# Fitting a minibinder to a halobacterial hydrolase

A tryptophan on a loop, with a proline next door, is the landmark of this site on an alpha/beta hydrolase from Halobacteria. Nearby helices add arginines, glutamines and more prolines. Our binder has 81 residues, and its structures, like every verdict on binding, are computed rather than measured.

The target: MVTTRSVDGTGIAYERHGDGQPLICLHGGMAPRQYWQPVRPYFDEYGVVVPQRPGFGTCLEDPAAIGADEVLNREVRYVRTLADAVDGDPILFGHSYGALTAIEAATGTAVDAVLAYEPAVLPDGYRTEADLADRMATLVDDGERREAVKRYVEQVLHPDGIDDLDTWLAEWPVWPDCVDLAEEVVRMNRAVERYRLPAGLDVEAPVLVMTGTNGPDFLRESAREVHEALPHSRLVEFDGVSHSGPGEAPERVSEEVRSFLRT

The starting binder: MEELFEELEERLEELKEENPEEFEKVKEFIESFWYFYHMSGRPPEKFIEWLKNLFEKNFPDPSESIYELFELLIEIFEARN

A model of the two together, with the target as the first chain:
Amino acid sequence: MVTTRSVDGTGIAYERHGDGQPLICLHGGMAPRQYWQPVRPYFDEYGVVVPQRPGFGTCLEDPAAIGADEVLNREVRYVRTLADAVDGDPILFGHSYGALTAIEAATGTAVDAVLAYEPAVLPDGYRTEADLADRMATLVDDGERREAVKRYVEQVLHPDGIDDLDTWLAEWPVWPDCVDLAEEVVRMNRAVERYRLPAGLDVEAPVLVMTGTNGPDFLRESAREVHEALPHSRLVEFDGVSHSGPGEAPERVSEEVRSFLRT
Amino acid sequence: MEELFEELEERLEELKEENPEEFEKVKEFIESFWYFYHMSGRPPEKFIEWLKNLFEKNFPDPSESIYELFELLIEIFEARN
Repeated sequence: MVTTRSVDGTGIAYERHGDGQPLICLHGGMAPRQYWQPVRPYFDEYGVVVPQRPGFGTCLEDPAAIGADEVLNREVRYVRTLADAVDGDPILFGHSYGALTAIEAATGTAVDAVLAYEPAVLPDGYRTEADLADRMATLVDDGERREAVKRYVEQVLHPDGIDDLDTWLAEWPVWPDCVDLAEEVVRMNRAVERYRLPAGLDVEAPVLVMTGTNGPDFLRESAREVHEALPHSRLVEFDGVSHSGPGEAPERVSEEVRSFLRT
Repeated sequence: MEELFEELEERLEELKEENPEEFEKVKEFIESFWYFYHMSGRPPEKFIEWLKNLFEKNFPDPSESIYELFELLIEIFEARN
């Protein structure tokens, strides 16, 4: 485990595997850095860098110390600090919320490329119900942390529903940790709800935007809107692949990444 | 089903005592795989091929203990059908 510091003094903990060009893998809201470990062998020519977001695991930052209006900006600075600290010309690979932070970080940091799997951006048609963070916060304040996380799963991860959600959650190995991190999930969702995709994103680096056909419809639409907002991007759609695409189809994803980076 | 999960926990504890380094790798794999399974929303039987592919890539020369844990994980998903 390696540690560095952002400009605001935030400790940044990360693991590095291999000596190749840095590939910084940015996890989403309920996918701690361990999410990337089974995927790592598919990128073995890179120096795979796996950081923990503020408030998750080995990051010692107190989540409550982050102002609600500054959550996204602080996480973007976290990514930029890490990109500047690693030796080489880093590539950012983000999943979900991590894809949003990767794209935004690239506006202010020299990176070779951005790889974005289903960035967590709300399309215009999905903003009339953009109150999930407030509903979860109310539940957390009432001591109902489990119910708060259940609302996130129902609305974001599986909007078409899950039979017997309580059994499904009890069998999910990250479920106890996710309940303990309910405040961080609230903070992340509030940042997503407040974020407005600019008409044009000023990203000089090439961006590969990725989505699957078997995940939530709003994330596929998000990928299209993000692609349209970027000056230098390619959009790839993986038939039959869900929101968990990097872990679900790592061979297909890594092949597209390599093809993209050669151009 | 509860019996299969109890056996899984028991074997993981044995591995932890015998080879802590292998235990940590297996623990991370199981946690991530289970996350992929839940994130995808797919029925367990359709996810078994993914599990086999991920296992082979992450453990190309598995010890007998690791292979038996993998077989048990397969059995758990088969029992959910």

Substitutions are always in the binder, and each variant is built on and compared with the running best.

## The loop and helix 3

Is binding enhanced by G to K at position 41 with K to M at 57? No, it is predicted to diminish. K41 gains a salt bridge to target D160, and M57 keeps lysine's contacts with target P41 and Y42. However, the binder's S32 and N58 lose hydrogen bonds to the target backbone, which may outweigh the gains.

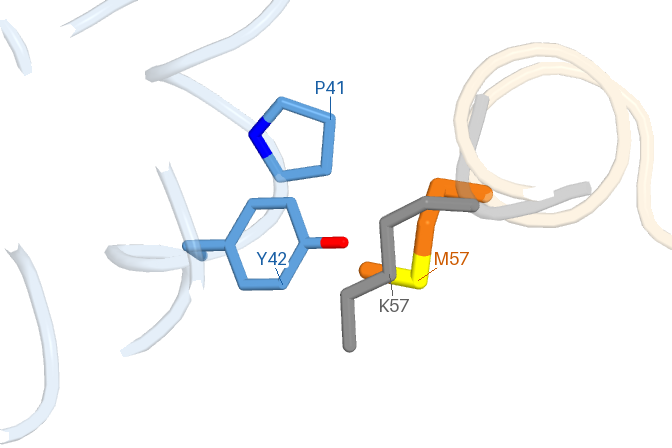
K to M at 57 beside target P41 and Y42, with the old side chain gray, the new orange and target residues blue. The close-ups each come from a single predicted structure, whose polar contacts are dashed; a bond that most other predictions lack is treated as absent in the text.

Rank G to S at 41 with N to Y at 58 against the running best: which binds more strongly? The variant, by prediction, so it takes over. S41 makes no lasting contact. Y58 trades asparagine's backbone hydrogen bond at target P38 for one at Q37 and rests against P41, plausibly a good surface for a ring. The binder's E28 also pairs with target R40, and E31 bonds to Q37.

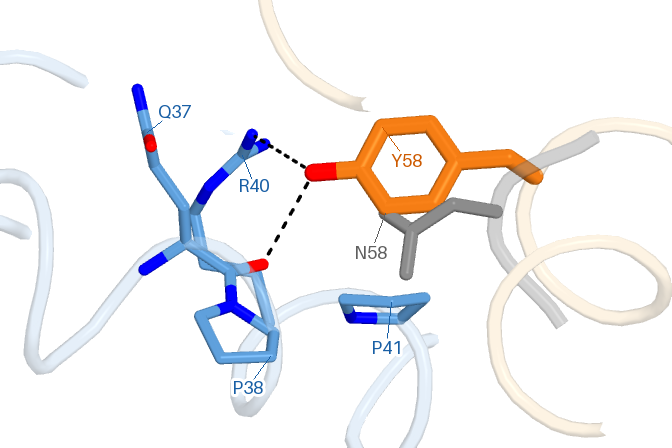
N to Y at 58, with target Q37, P38, R40 and P41.

## Helices 2 and 3 around the target's R40

Does E to I at 28 with E to Q at 31 do anything to binding? Yes, it greatly weakens predicted binding, leaving no reliable placement. Both acids disappear, and isoleucine cannot replace the salt bridge to target R40.

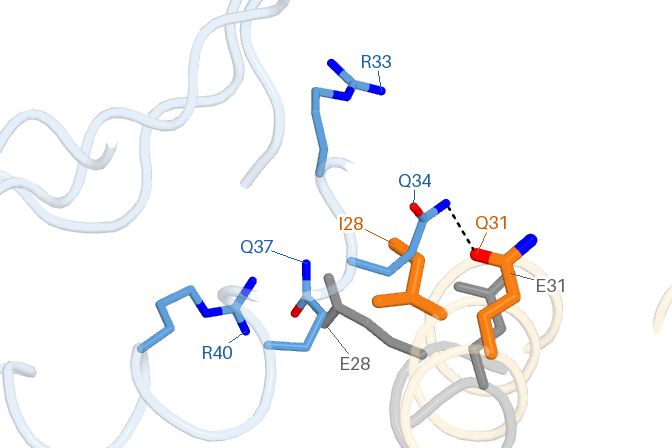
E to I at 28 and E to Q at 31, with target R33, Q34, Q37 and R40.

Is binding enhanced by K to L at 57 with Y to D at 58? No, it drops sharply in the model. D58 gives up tyrosine's contacts and pairs with target R40, while L57 moves from target Y42 toward R40. The binder shifts and its E28 switches from R40 to R33, suggesting that the acids compete.

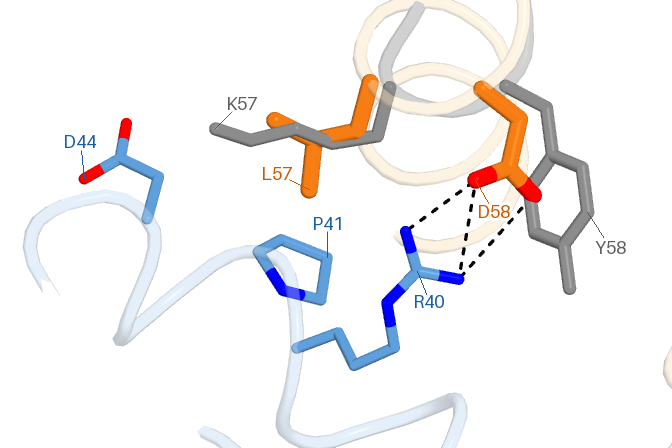
K to L at 57 and Y to D at 58 near target R40, P41 and D44, with the old binder overlaid on the new pose.

Which binds more strongly, E to M at 28 with K to R at 57, or the running best? The running best, by a wide predicted margin. R57 preserves lysine's contacts. M28 still touches target Q37 but cannot pair with R40, a likely cost, and the binder's E31 loses its hydrogen bond.

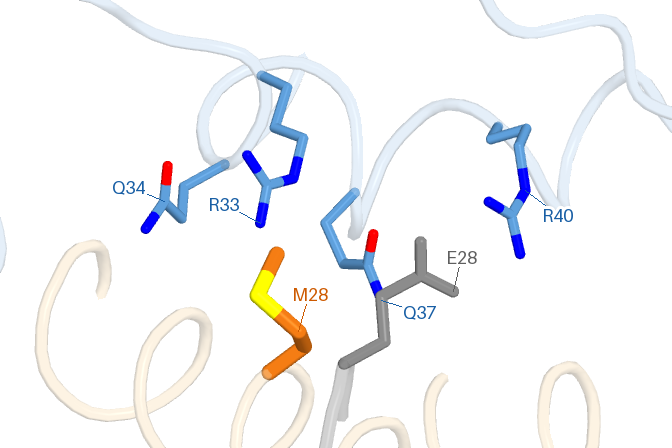
E to M at 28, with target R33, Q34, Q37 and R40.

## Along helix 2

Does E to R at 28 with F to S at 36 change binding? Yes, it is predicted to be far weaker, with no dependable pose. Arginine brings a like charge toward target R40, and serine removes the ring that covered target Y35, P38 and G247. Either could be responsible.

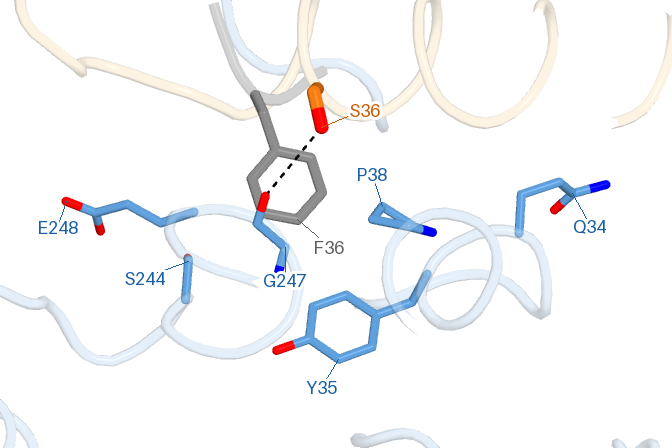
F to S at 36, with target Y35, P38 and G247.

Is binding enhanced by S to A at 32 with F to M at 36? Yes, the model favors this pair, which becomes the running best. A32 exchanges a hydrogen bond to target Q37 for close contact with Q37 and P38. M36 keeps target P38 and G247, leaves Y35 and reaches E248. A small side chain and a flexible one may fit more snugly here.

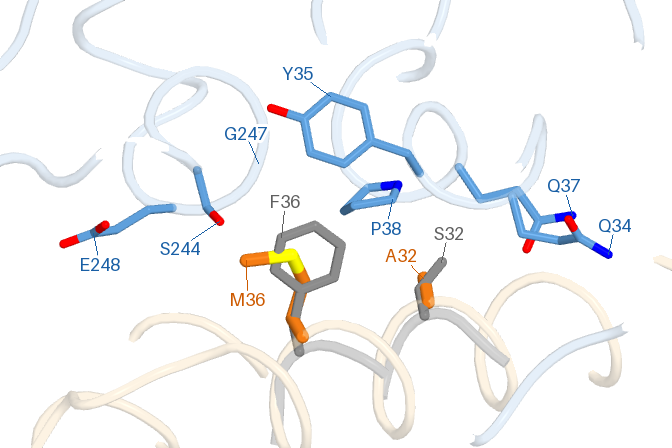
S to A at 32 and F to M at 36, with target Q37, P38, G247 and E248.

How does E to R at 31 with Y to H at 35 rank against the running best? Its predicted binding is much weaker. R31 loses the hydrogen bond to target Q37. The binder's tyrosine lay against target Y35, W172, P173 and V174, a largely nonpolar patch that the smaller, more polar histidine only grazes.

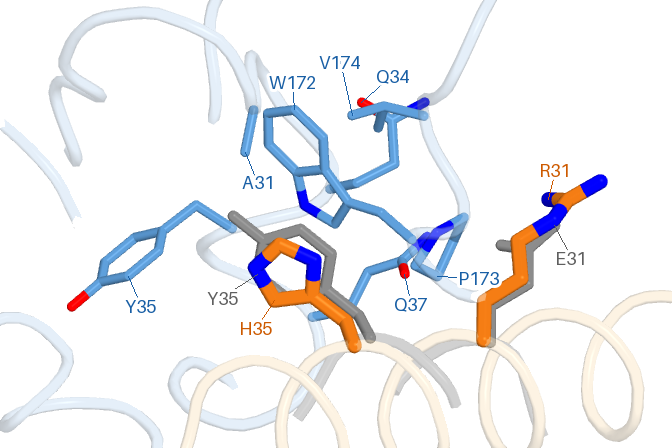
E to R at 31 and Y to H at 35, with target Q37, Y35, W172 and P173.

Does Y to D at 35 with M to F at 39 affect binding? Yes, the prediction is far worse, and the pose uncertain. Aspartate would put a charge against that same patch, while phenylalanine may crowd target W168 and W172, where methionine fitted.

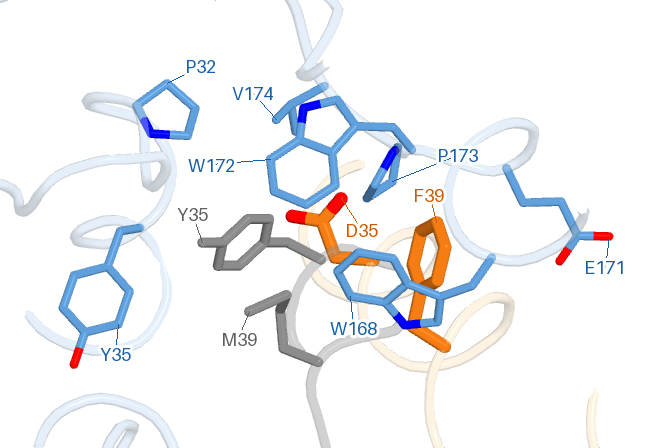
Y to D at 35 and M to F at 39, overlaid on the earlier pose near target Y35, W168 and W172.

## Facing the target's Q37

Is binding enhanced by E to K at 28 with E to D at 31? No, it is predicted to fall steeply, without a trustworthy pose. Lysine may repel target R40, and the shorter aspartate may not reach Q37.

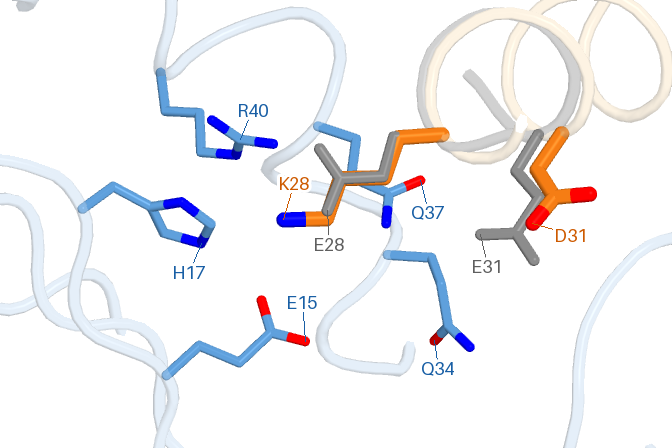
E to K at 28 and E to D at 31, overlaid on the earlier pose near target Q37 and R40.

Which is stronger, E to I at 31 with A to K at 32, or the running best? The running best, by far, in the model, which cannot place the variant reliably. Isoleucine's side chain cannot hydrogen-bond to target Q37, and lysine probably overfills alanine's spot against Q37 and P38.

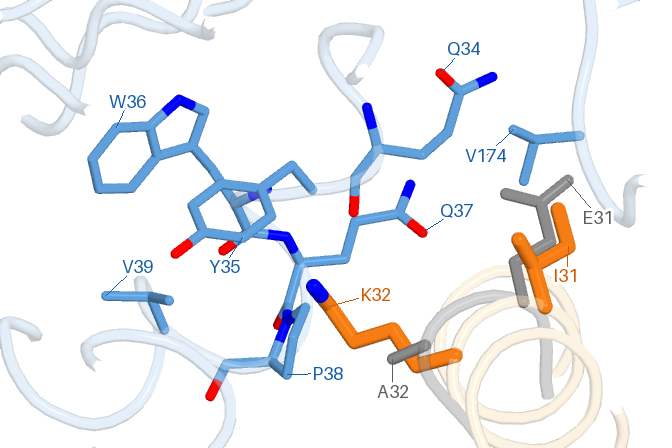
E to I at 31 and A to K at 32, overlaid on the earlier pose near target Q37 and P38.

Does E to T at 28 with E to N at 31 make a difference? Yes, computed binding weakens greatly. T28 still touches target Q37 but loses the R40 salt bridge, and N31 only brushes Q37. Polarity alone seems insufficient.

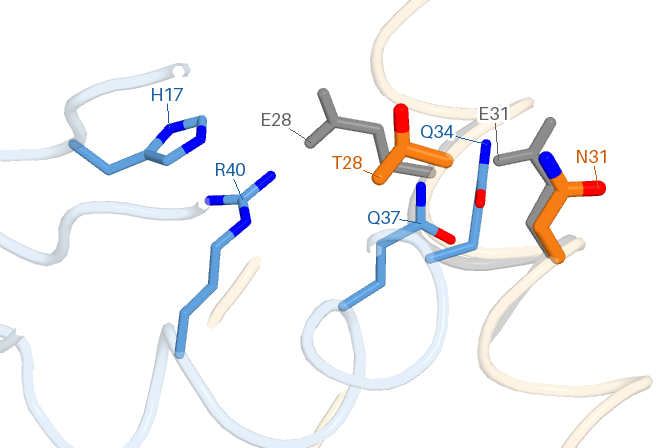
E to T at 28 and E to N at 31, with target Q37 and R40.

Is binding enhanced by E to L at 31 with Y to F at 58? No, it is expected to be much diminished. L31 has no stable partner, and F58 stays against target P41 but lacks tyrosine's hydroxyl. Both positions lose their hydrogen bonds to target Q37, so neither can be singled out.

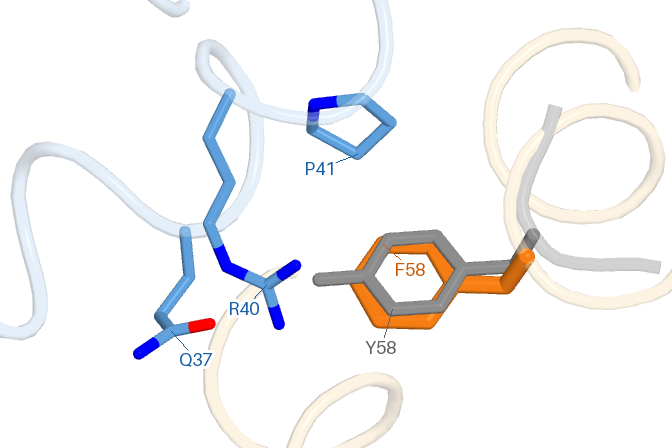
Y to F at 58, with target Q37, R40 and P41.

## Across the interface

Rank R to L at 42 with K to L at 57 against the running best: which is stronger? Neither; they look equivalent in the model, and the running best stays. L42 loses a hydrogen bond to the backbone of target E248 but still touches that residue. L57 keeps target P41 and Y42, suggesting that lysine's carbon chain supplies the useful contact.

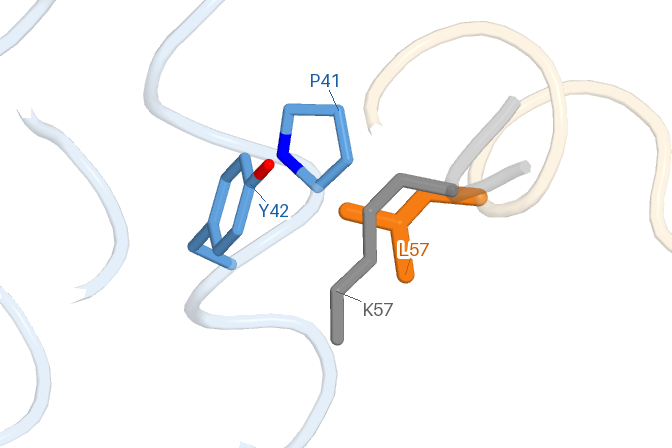
K to L at 57, with target P41 and Y42.

Does E to N at 28 with H to F at 38 alter binding? Yes, the predicted loss is large. N28 hydrogen-bonds to target R33 and Q37 but forfeits the R40 salt bridge. F38 touches target L169 and W172, yet cannot make histidine's side-chain hydrogen bond to the W168 backbone. The binder's M39 also loses both target tryptophans.

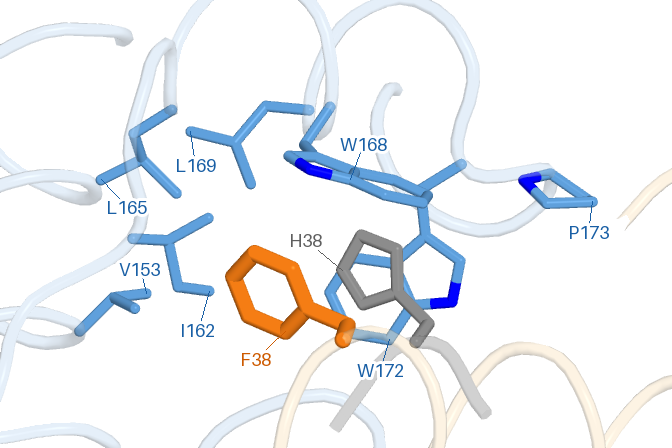
H to F at 38, with target W168, L169 and W172.

Is binding enhanced by E to D at 28 with R to L at 42? Yes, by prediction, making this the running best. The shorter D28 pairs with both target R33 and R40 and hydrogen-bonds to Q37, while the binder's E31 also reaches R33. The binder's Y35 moves from the W172 loop toward target A31 and Q34. L42 again keeps contact with target E248 without the hydrogen bond. Its earlier neutral pairing points to aspartate as the likelier cause, though neither is tested alone.

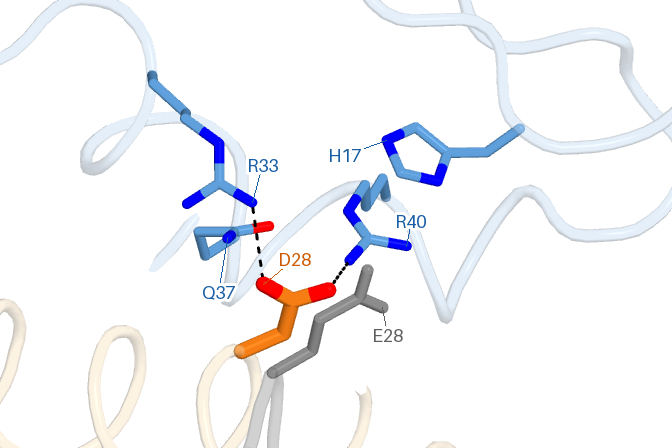
E to D at 28, with target R33, Q37 and R40.

Which binds more strongly, M to L at 39 with N to H at 53, or the running best? Neither is predicted to lead, so the running best stays. L39 touches target W168 instead of L157, and H53 preserves asparagine's hydrogen bond to target E251.

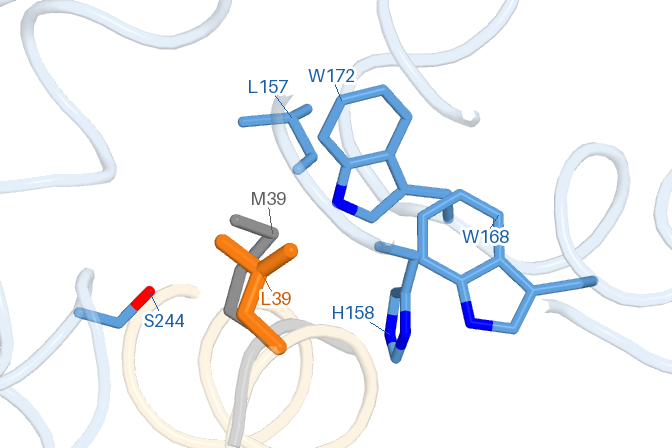
M to L at 39, with target L157, W168 and W172.

## What this target wants

The best design overall carries D28, A32, M36, S41, L42 and Y58. It is predicted to bind far better than the start, with a confidently modelled interface.

Its sequence: MEELFEELEERLEELKEENPEEFEKVKDFIEAFWYMYHMSSLPPEKFIEWLKNLFEKYFPDPSESIYELFELLIEIFEARN

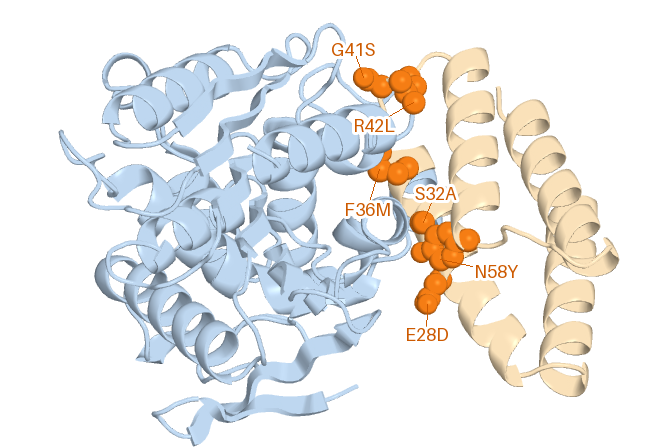
The final complex, with the target pale blue, the binder pale orange and side chains that differ from the start as orange spheres.

The predictions favor acids at binder positions 28 and 31, ideally aspartate and glutamate respectively, facing target R33, Q37 and R40. Around target P38, they favor a small residue at 32 and a flexible nonpolar one at 36. They also favor tyrosine at 35, histidine at 38 for its bonds to the target backbone around W168, and tyrosine at 58 to bridge target Q37 and P41.

Binder positions 39, 42 and 57 appear to accept leucine, and 53 accepts histidine. Since substitutions always come in pairs, individual preferences remain inferences. The predictions argue against neutral or positive residues at 28, replacing E31, bulk at 32, small polar residues at 35 or 36, and losing the hydrogen-bonding rings at 38 and 58.